The starting design is a 63-residue minibinder with three helices. Its second and third helices and the loop between them rest against the target, an AAA+ ATPase domain-containing protein from Eubacteriales.

Target: MNLIFCGCSGSGKTTAIRRILQELHEPIYGFWTEKLAPDLDGCSPVYIHGYREPLCFDHLIGTCKNRQAEKFPEVFDSVGTTYLTDIPKGSLVVMDEIGCMESEAKEFINAIFRILDGDYRVIAAVRDKSTPLLDAVRTHHKSVCLTPESFCCQDLVSILR

Starting binder: MTAEERYEAAVERGDYPRAFQIFLRKIGEPAPADPAELAGRHPARTEAQRRRNVLVQRRFFRQ

Here is the predicted structure of the unmutated complex.
Amino acid sequence: MNLIFCGCSGSGKTTAIRRILQELHEPIYGFWTEKLAPDLDGCSPVYIHGYREPLCFDHLIGTCKNRQAEKFPEVFDSVGTTYLTDIPKGSLVVMDEIGCMESEAKEFINAIFRILDGDYRVIAAVRDKSTPLLDAVRTHHKSVCLTPESFCCQDLVSILR
Amino acid sequence: MTAEERYEAAVERGDYPRAFQIFLRKIGEPAPADPAELAGRHPARTEAQRRRNVLVQRRFFRQ
């Protein structure tokens, strides 16, 4: 079962995921992307990390400014893919956020769909945009799309236990 | 020495975890006291990747 948090930026998707995870006391797998404060030109670096993992110098997956991004697909394919491999069946896997920056990262995208297809309990945040990747995640046959307004945290925790 | 001078010295000697610690502190992000914690599990495999990372971070020392 894939719980897909949809909605615009700032709609509380990451906060909702964090609240759910606080109620679950099990190993958590997957990846997070973190956009840091912008530089003086408004350009923000973006890093990928695992659950409660510190930021790392070598985990820079790109930069973004306004609606434009520099993308480093080789970092997604190497570092990112490692967060989605060797996961025990039935595990809780978080993907926060599946966006646009990974669009050219073939190995990473394949790993995402192996997780969505596989025997896992998935929680994903999906960027509010229509692309082939994002549409395929939302319309995946095991996906249930949610908005912050459409769920009770305790009901989701009950479903995931 | 300034934060920028300490950053550049760390880069020059190849101490990228320390350079990153200085960078995180410059931009107001939490950084552990021990820079070894910032090494990560998957170091950059090429000089081009390391140079790119440094160029991105250098933008933040420009005031």

Binder Tyr16, Phe20, Asn53, Val54 and Gln57 gather around target Phe57, while binder arginines pair with acidic side chains farther out. All structures and binding effects here are computed, not measured.

Each trial mutates the template, the best design so far. Mutated residues belong to the binder, and the residues they contact belong to the target.

## Trial 1

Problem: In the loop, Glu29 touches target Leu36 near the like-charged Glu34, and Ala39 grazes Cys56 and Asp58. What do Glu29→Gln and Ala39→Lys do?

Solution: The pair is predicted to strengthen binding and enters the template. Both new residues make only faint contact, while binder Phe23, Leu24 and Pro32 gain packing. Relief of charge repulsion may help, though neither mutation is tested alone.

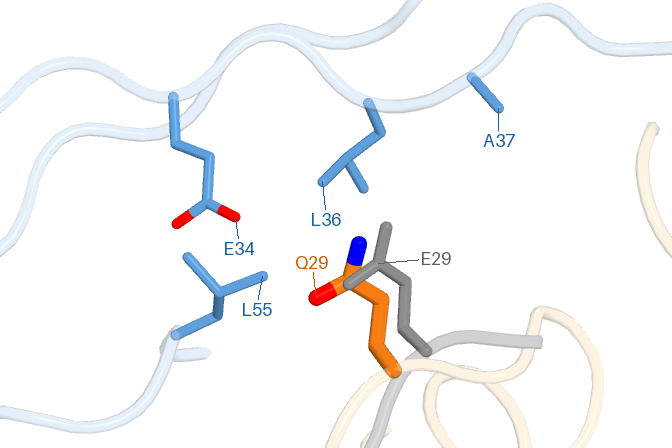
Glu29→Gln near target Glu34, Leu36 and Leu55, with the old side chain gray, the new one orange and target residues blue. Here and below, any dashes link polar atoms that lie close in one sampled model; only those that persist from model to model count as bonds in the text.

## Trial 2

Problem: Loop residue Arg41 forms a salt bridge with target Glu53 and contacts His59, Thr82 and Tyr83. How does Arg41→Glu fare?

Solution: It is predicted to weaken binding. Glu41 holds no steady contact, probably because Glu53 repels it.

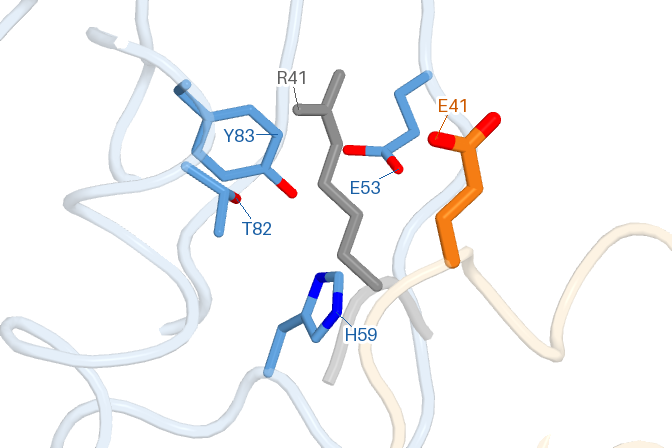
Arg41→Glu with target Glu53, His59, Thr82 and Tyr83.

## Trial 3

Problem: Leu24, in helix 2, lies against target Leu55. What follows from Leu24→Ile?

Solution: Weaker binding is predicted. Isoleucine still meets Leu55, so the contacts do not explain the loss.

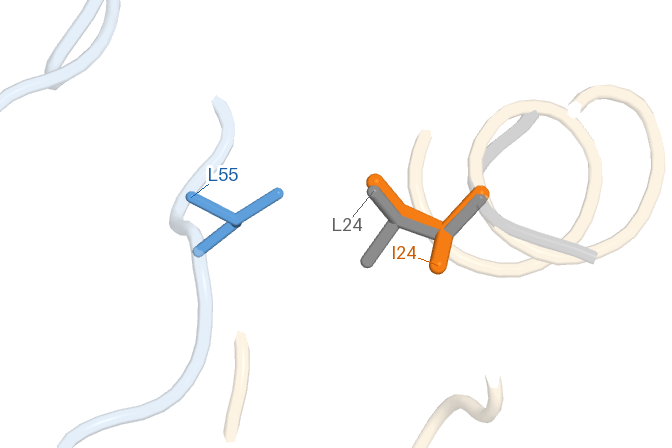
Leu24→Ile beside target Leu55.

## Trial 4

Problem: Arg52, in helix 3, rests on target Phe72 and pairs with Glu74. What does Arg52→Lys do?

Solution: The swap is predicted to weaken binding. Lysine keeps Phe72 but pairs with Glu70 instead, suggesting that arginine's reach or shape matters beyond its charge.

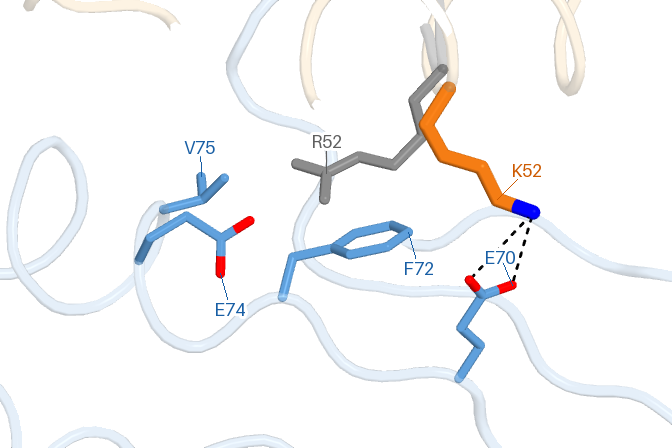
Arg52→Lys with target Glu70, Phe72 and Glu74.

## Trial 5

Problem: Loop residue Gly40 brushes target Cys56 and His59. What happens with Gly40→Thr?

Solution: Binding is predicted to weaken greatly. Threonine touches Asp58 and hydrogen-bonds to His59, but binder Arg41 loses its hydrogen bonds to His59 and Thr82. The loop may need glycine's small size or flexibility.

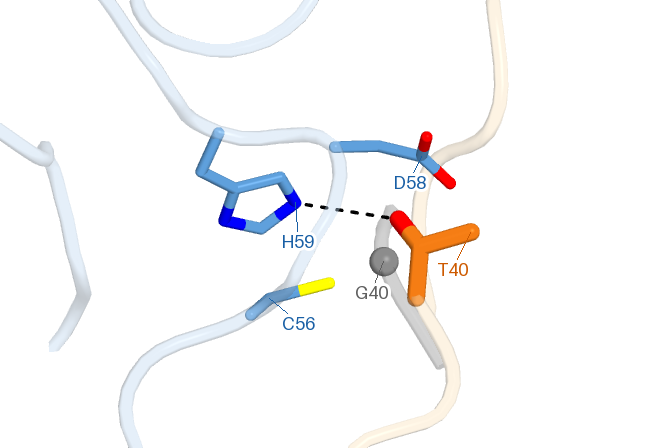
Gly40→Thr near target Cys56, Asp58 and His59.

## Trial 6

Problem: Arg41 pairs with target Glu53, and Phe60 in helix 3 covers Pro38, Asp39 and Pro45. How do Arg41→Val and Phe60→His fare?

Solution: Together they are predicted to weaken binding. His60 keeps that packing and adds hydrogen bonds to the backbone of Ala37 and Asp39, but Val41 has no lasting partner. Losing the salt bridge is a plausible cause, though not an isolated one.

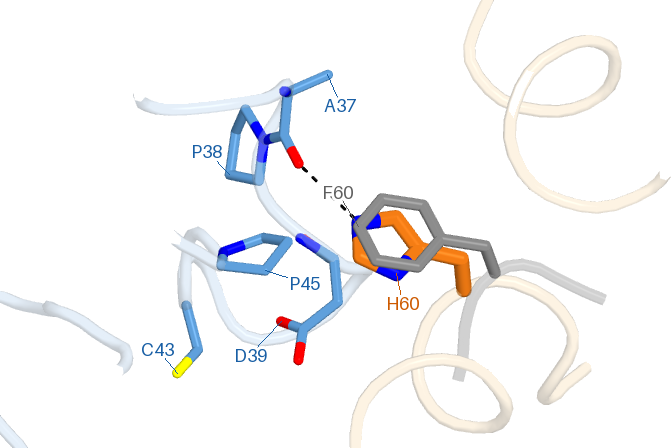
Phe60→His with target Ala37, Pro38, Asp39 and Pro45.

## Trial 7

Problem: Gln57, in helix 3, leans on target Phe57. What does Gln57→His do?

Solution: This mutation is predicted to strengthen binding and is kept. Histidine retains Phe57 and hydrogen-bonds to Tyr47, as glutamine does in the starting design. Its rigid ring may hold that bond more reliably.

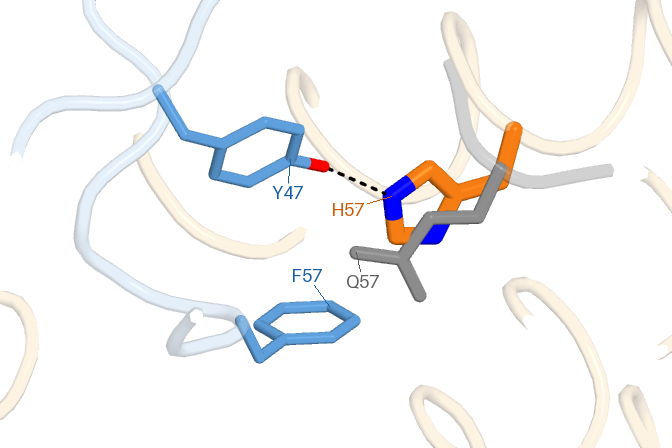
Gln57→His beside target Tyr47 and Phe57.

## Trial 8

Problem: Phe20, in helix 2, spans target Tyr47, Leu55, Cys56 and Phe57, while loop residue His42 touches Val79. What follows from Phe20→Leu and His42→Met?

Solution: The prediction is much weaker binding. Leu20 misses Tyr47, Met42 shifts to Asp58 and His59, and binder Arg41 loses its salt bridge. Either reduced packing or a disturbed loop could be responsible.

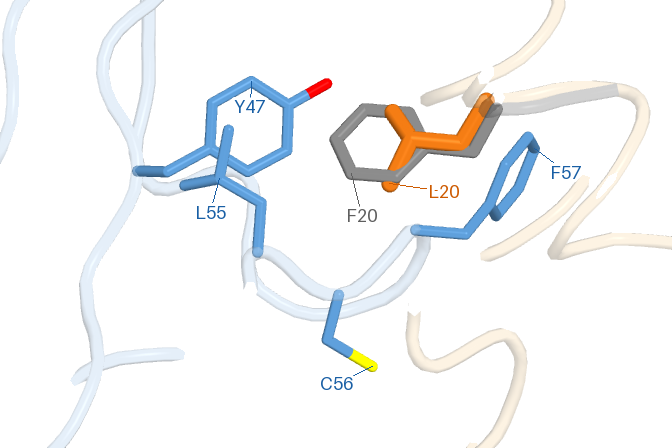
Phe20→Leu with target Tyr47, Leu55, Cys56 and Phe57.

## Trial 9

Problem: Phe20 covers that same patch, and Arg59 in helix 3 touches target Asp39 and pairs with Glu70. What do Phe20→Trp and Arg59→Asn do?

Solution: They are predicted to weaken binding sharply. Trp20 keeps the patch and hydrogen-bonds to the Leu55 backbone, while Asn59 trades the salt bridge for hydrogen bonds to Asp39 and Asp41. Extra bulk or lost charge may outweigh these gains.

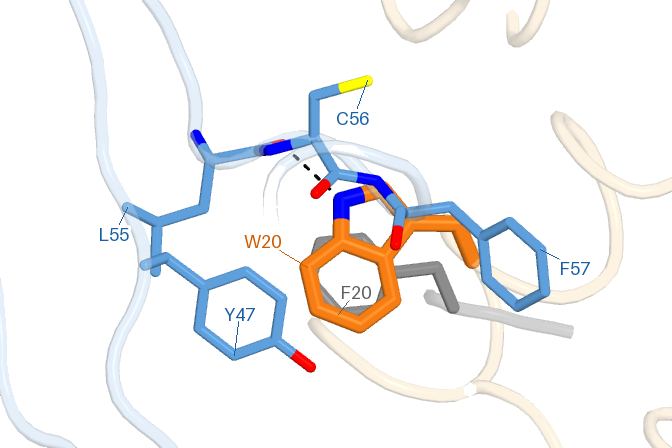
Phe20→Trp with target Tyr47, Leu55, Cys56 and Phe57.

## Trial 10

Problem: In helix 3, Arg50 contacts target Phe57 and Asp58, and Arg52 contacts Phe72 and Glu74. How do Arg50→Met and Arg52→Val fare?

Solution: Predicted binding weakens greatly. Both aromatic contacts survive but both salt bridges vanish, suggesting that packing alone is insufficient here.

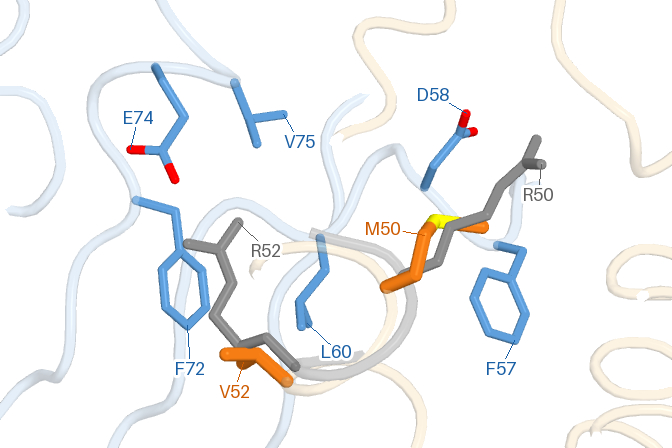
Arg50→Met and Arg52→Val with target Phe57, Asp58, Phe72 and Glu74.

## Trial 11

Problem: Val56, in helix 3, sits against target Leu60 and Thr63. What happens with Val56→Ile?

Solution: Predicted binding is about the same, so valine stays. Isoleucine also reaches Phe72, and its extra methyl group seems to fit without clear benefit.

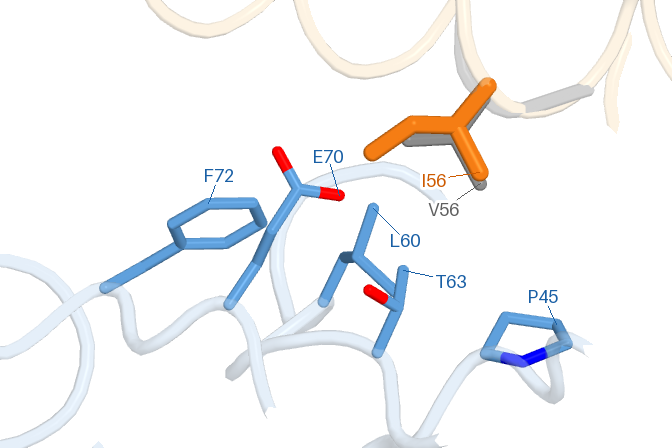
Val56→Ile near target Leu60, Thr63 and Phe72.

## Trial 12

Problem: Arg41 now contacts target Glu53 and Tyr83, while Arg62 in the tail grazes Leu40. What do Arg41→Lys and Arg62→Gln do?

Solution: They leave predicted binding essentially unchanged, and the template stands. Lys41 keeps the Glu53 salt bridge, and Gln62 has no stable contact. A positive charge may be enough at position 41.

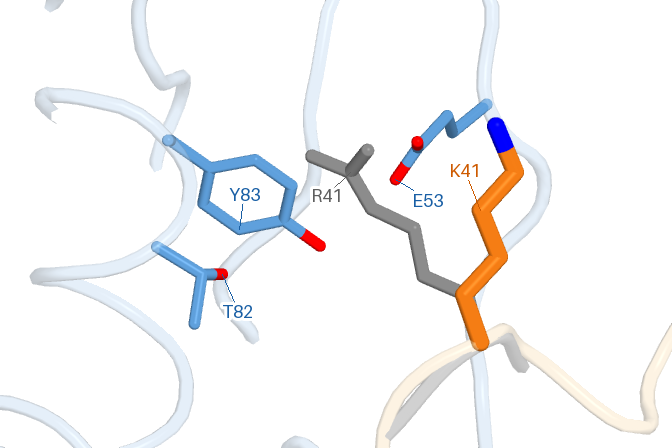
Arg41→Lys with target Glu53, Thr82 and Tyr83.

## Trial 13

Problem: Phe20 covers the patch around target Leu55, and Arg41 pairs with Glu53. What follows from Phe20→Gln and Arg41→Pro?

Solution: The combination is predicted to weaken binding severely, and the binder shifts position. Gln20 touches Phe57 and hydrogen-bonds to its backbone, while Pro41 only skims Asp58. Losing both a nonpolar anchor and a salt bridge probably unsettles the fit.

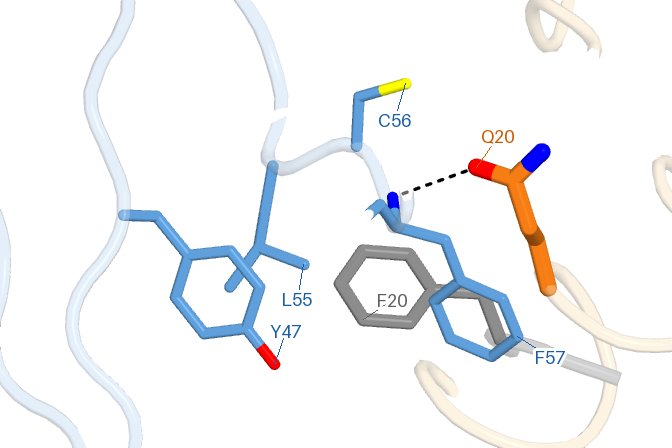
Phe20→Gln with target Tyr47, Leu55, Cys56 and Phe57.

## Trial 14

Problem: Phe20 occupies its usual patch, and Phe60 meets target Ala37, Pro38, Asp39 and Pro45. How do Phe20→Val and Phe60→Ile fare?

Solution: Far weaker binding is predicted. The binder cannot be placed reliably, so its new contacts are unknown. The smaller side chains may leave both patches underfilled.

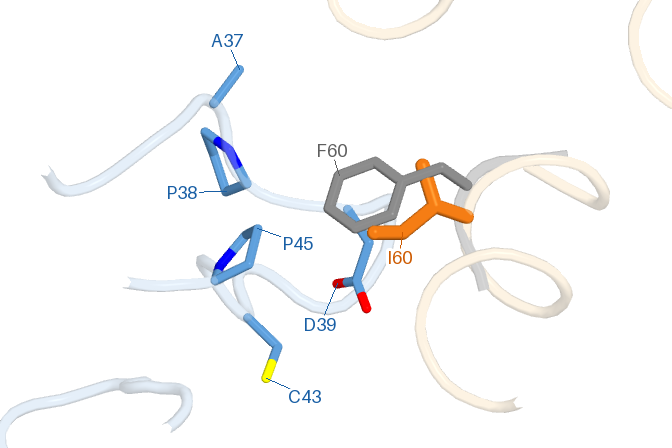
Phe60→Ile, laid onto the earlier design's pose, near target Ala37, Pro38, Asp39 and Pro45.

## Trial 15

Problem: Tyr7, in helix 1, grazes target Phe57, and Phe20 contacts Tyr47, Leu55, Cys56 and Phe57. What do Tyr7→Phe and Phe20→Leu do?

Solution: Binding is predicted to strengthen, and both are carried forward. Phe7 settles against Phe57, perhaps helped by shedding the hydroxyl, and Leu20 keeps the whole patch. Leu20 also appears in Trial 8, so the accompanying mutation evidently matters.

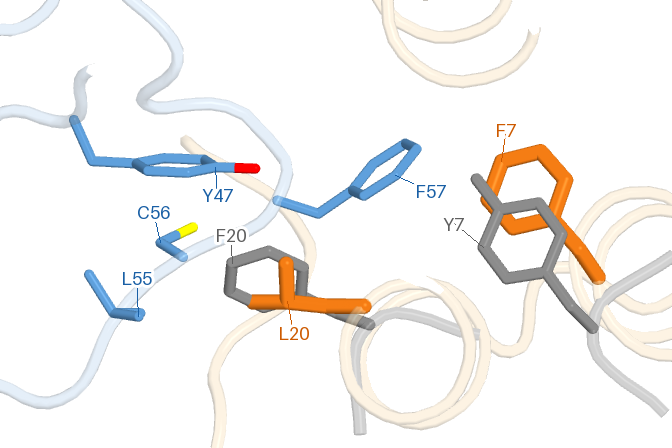
Phe20→Leu and Tyr7→Phe with target Tyr47, Leu55, Cys56 and Phe57.

## Trial 16

Problem: The terminal Gln63 hydrogen-bonds to target Asp39 and touches Asp41. What happens with Gln63→Lys?

Solution: Despite the acidic surroundings, lysine is predicted to weaken binding. It merely brushes Asp41, and binder Arg45 and Asn53 lose hydrogen bonds to the target backbone. Added charge apparently cannot replace these bonds.

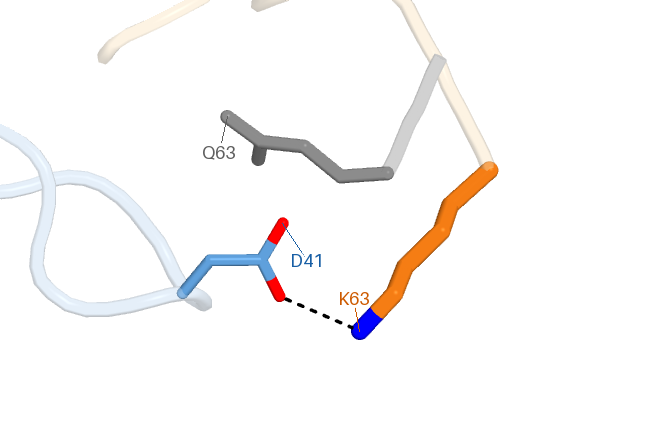
Gln63→Lys near target Asp41, with the old binder laid onto the new pose.

## Trial 17

Problem: Phe7 touches target Phe57, and Asn53 in helix 3 hydrogen-bonds to that residue's backbone. What follows from Phe7→Tyr and Asn53→Leu?

Solution: A large weakening of binding is predicted. Tyr7 scarcely reaches Phe57, and Leu53 lies against Phe57 and Leu60 without the hydrogen bond. Both losses may contribute.

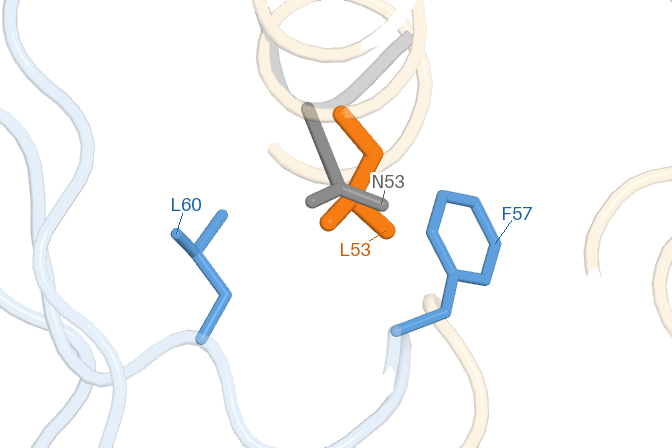
Asn53→Leu near target Phe57 and Leu60, with the old binder laid onto the new pose.

## Trial 18

Problem: Gly40 now shares a backbone hydrogen bond with target Asp58, and Val54 in helix 3 touches Phe57. How do Gly40→Phe and Val54→Trp fare?

Solution: These mutations are predicted to weaken binding greatly. Phe40 only grazes Cys56, Trp54 hardly meets Phe57, and Asp58 loses both the backbone bond and its salt bridge to binder Arg50. One or both sites probably lack room for a large ring.

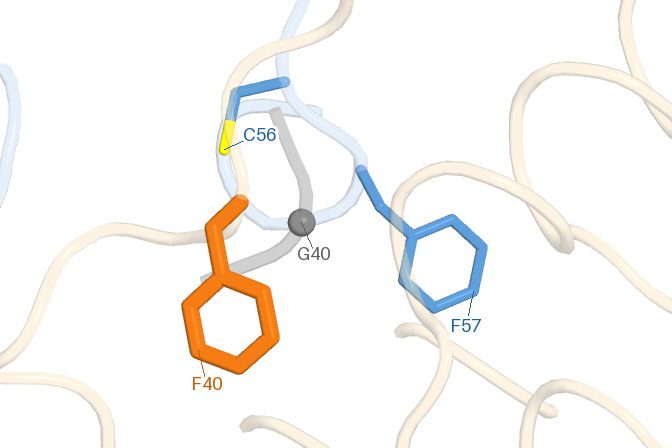
Gly40→Phe beside target Cys56 and Phe57.

## Trial 19

Problem: Tyr16, in helix 2, rests against target Phe57. What does Tyr16→Phe do?

Solution: Removing this hydroxyl is predicted to weaken binding. The ring still meets Phe57, but binder Asn53 loses its bond to the Phe57 backbone, which the hydroxyl may support indirectly.

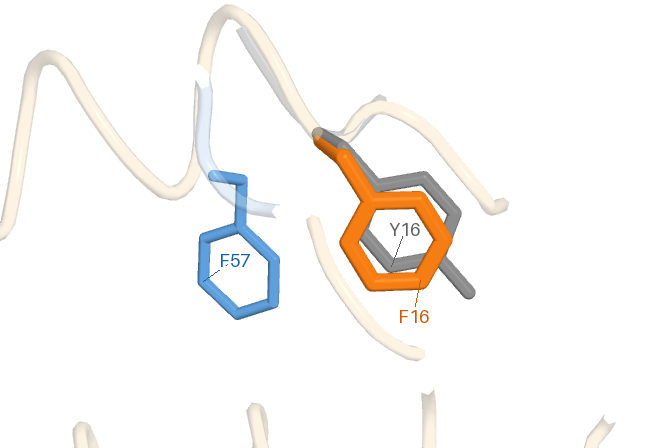
Tyr16→Phe beside target Phe57.

## What the target wants

The best design comes from Trial 15 and carries Tyr7→Phe, Phe20→Leu, Glu29→Gln, Ala39→Lys and Gln57→His. It is predicted to bind far more strongly than the start, with a confidently modelled interface.

Final binder: MTAEERFEAAVERGDYPRALQIFLRKIGQPAPADPAELKGRHPARTEAQRRRNVLVHRRFFRQ

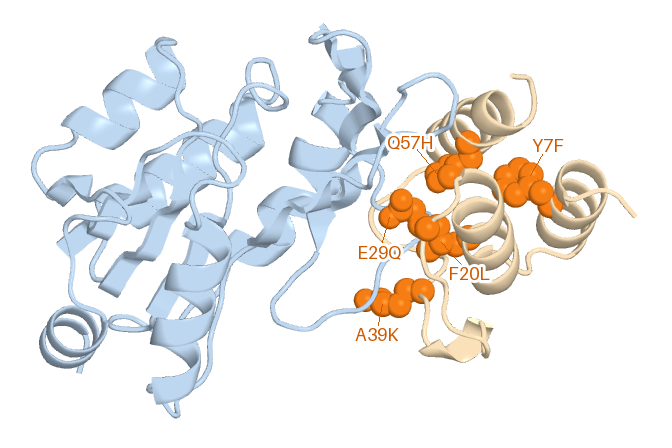
The final complex, with the target pale blue, the binder pale orange and side chains that differ from the start as orange spheres.

The predictions favor enclosing target Phe57 with binder Phe7, Tyr16, Leu20 and Val54, while binder Asn53 hydrogen-bonds to its backbone and binder His57 to target Tyr47. Position 20 appears to suit leucine or phenylalanine. In the binder loop, they favor Gln29 and Lys39, tested only together, and Gly40. The backbones of Lys39 and Gly40 pair with the target's.

Around this core, they favor binder Phe60 against target Pro45, binder Gln63 beside target Asp39, and binder Arg50, Arg52 and Arg59 facing target Asp58, Glu74 and Glu70. Arginine or lysine is preferred at position 41, although its salt bridge is absent from the final model.

The predictions argue against adding a side chain at position 40, removing the positive charges that face the target's acids, or shrinking positions 20 and 60 together. Even conservative swaps at Tyr16, Leu24 and Arg52 are predicted to weaken binding.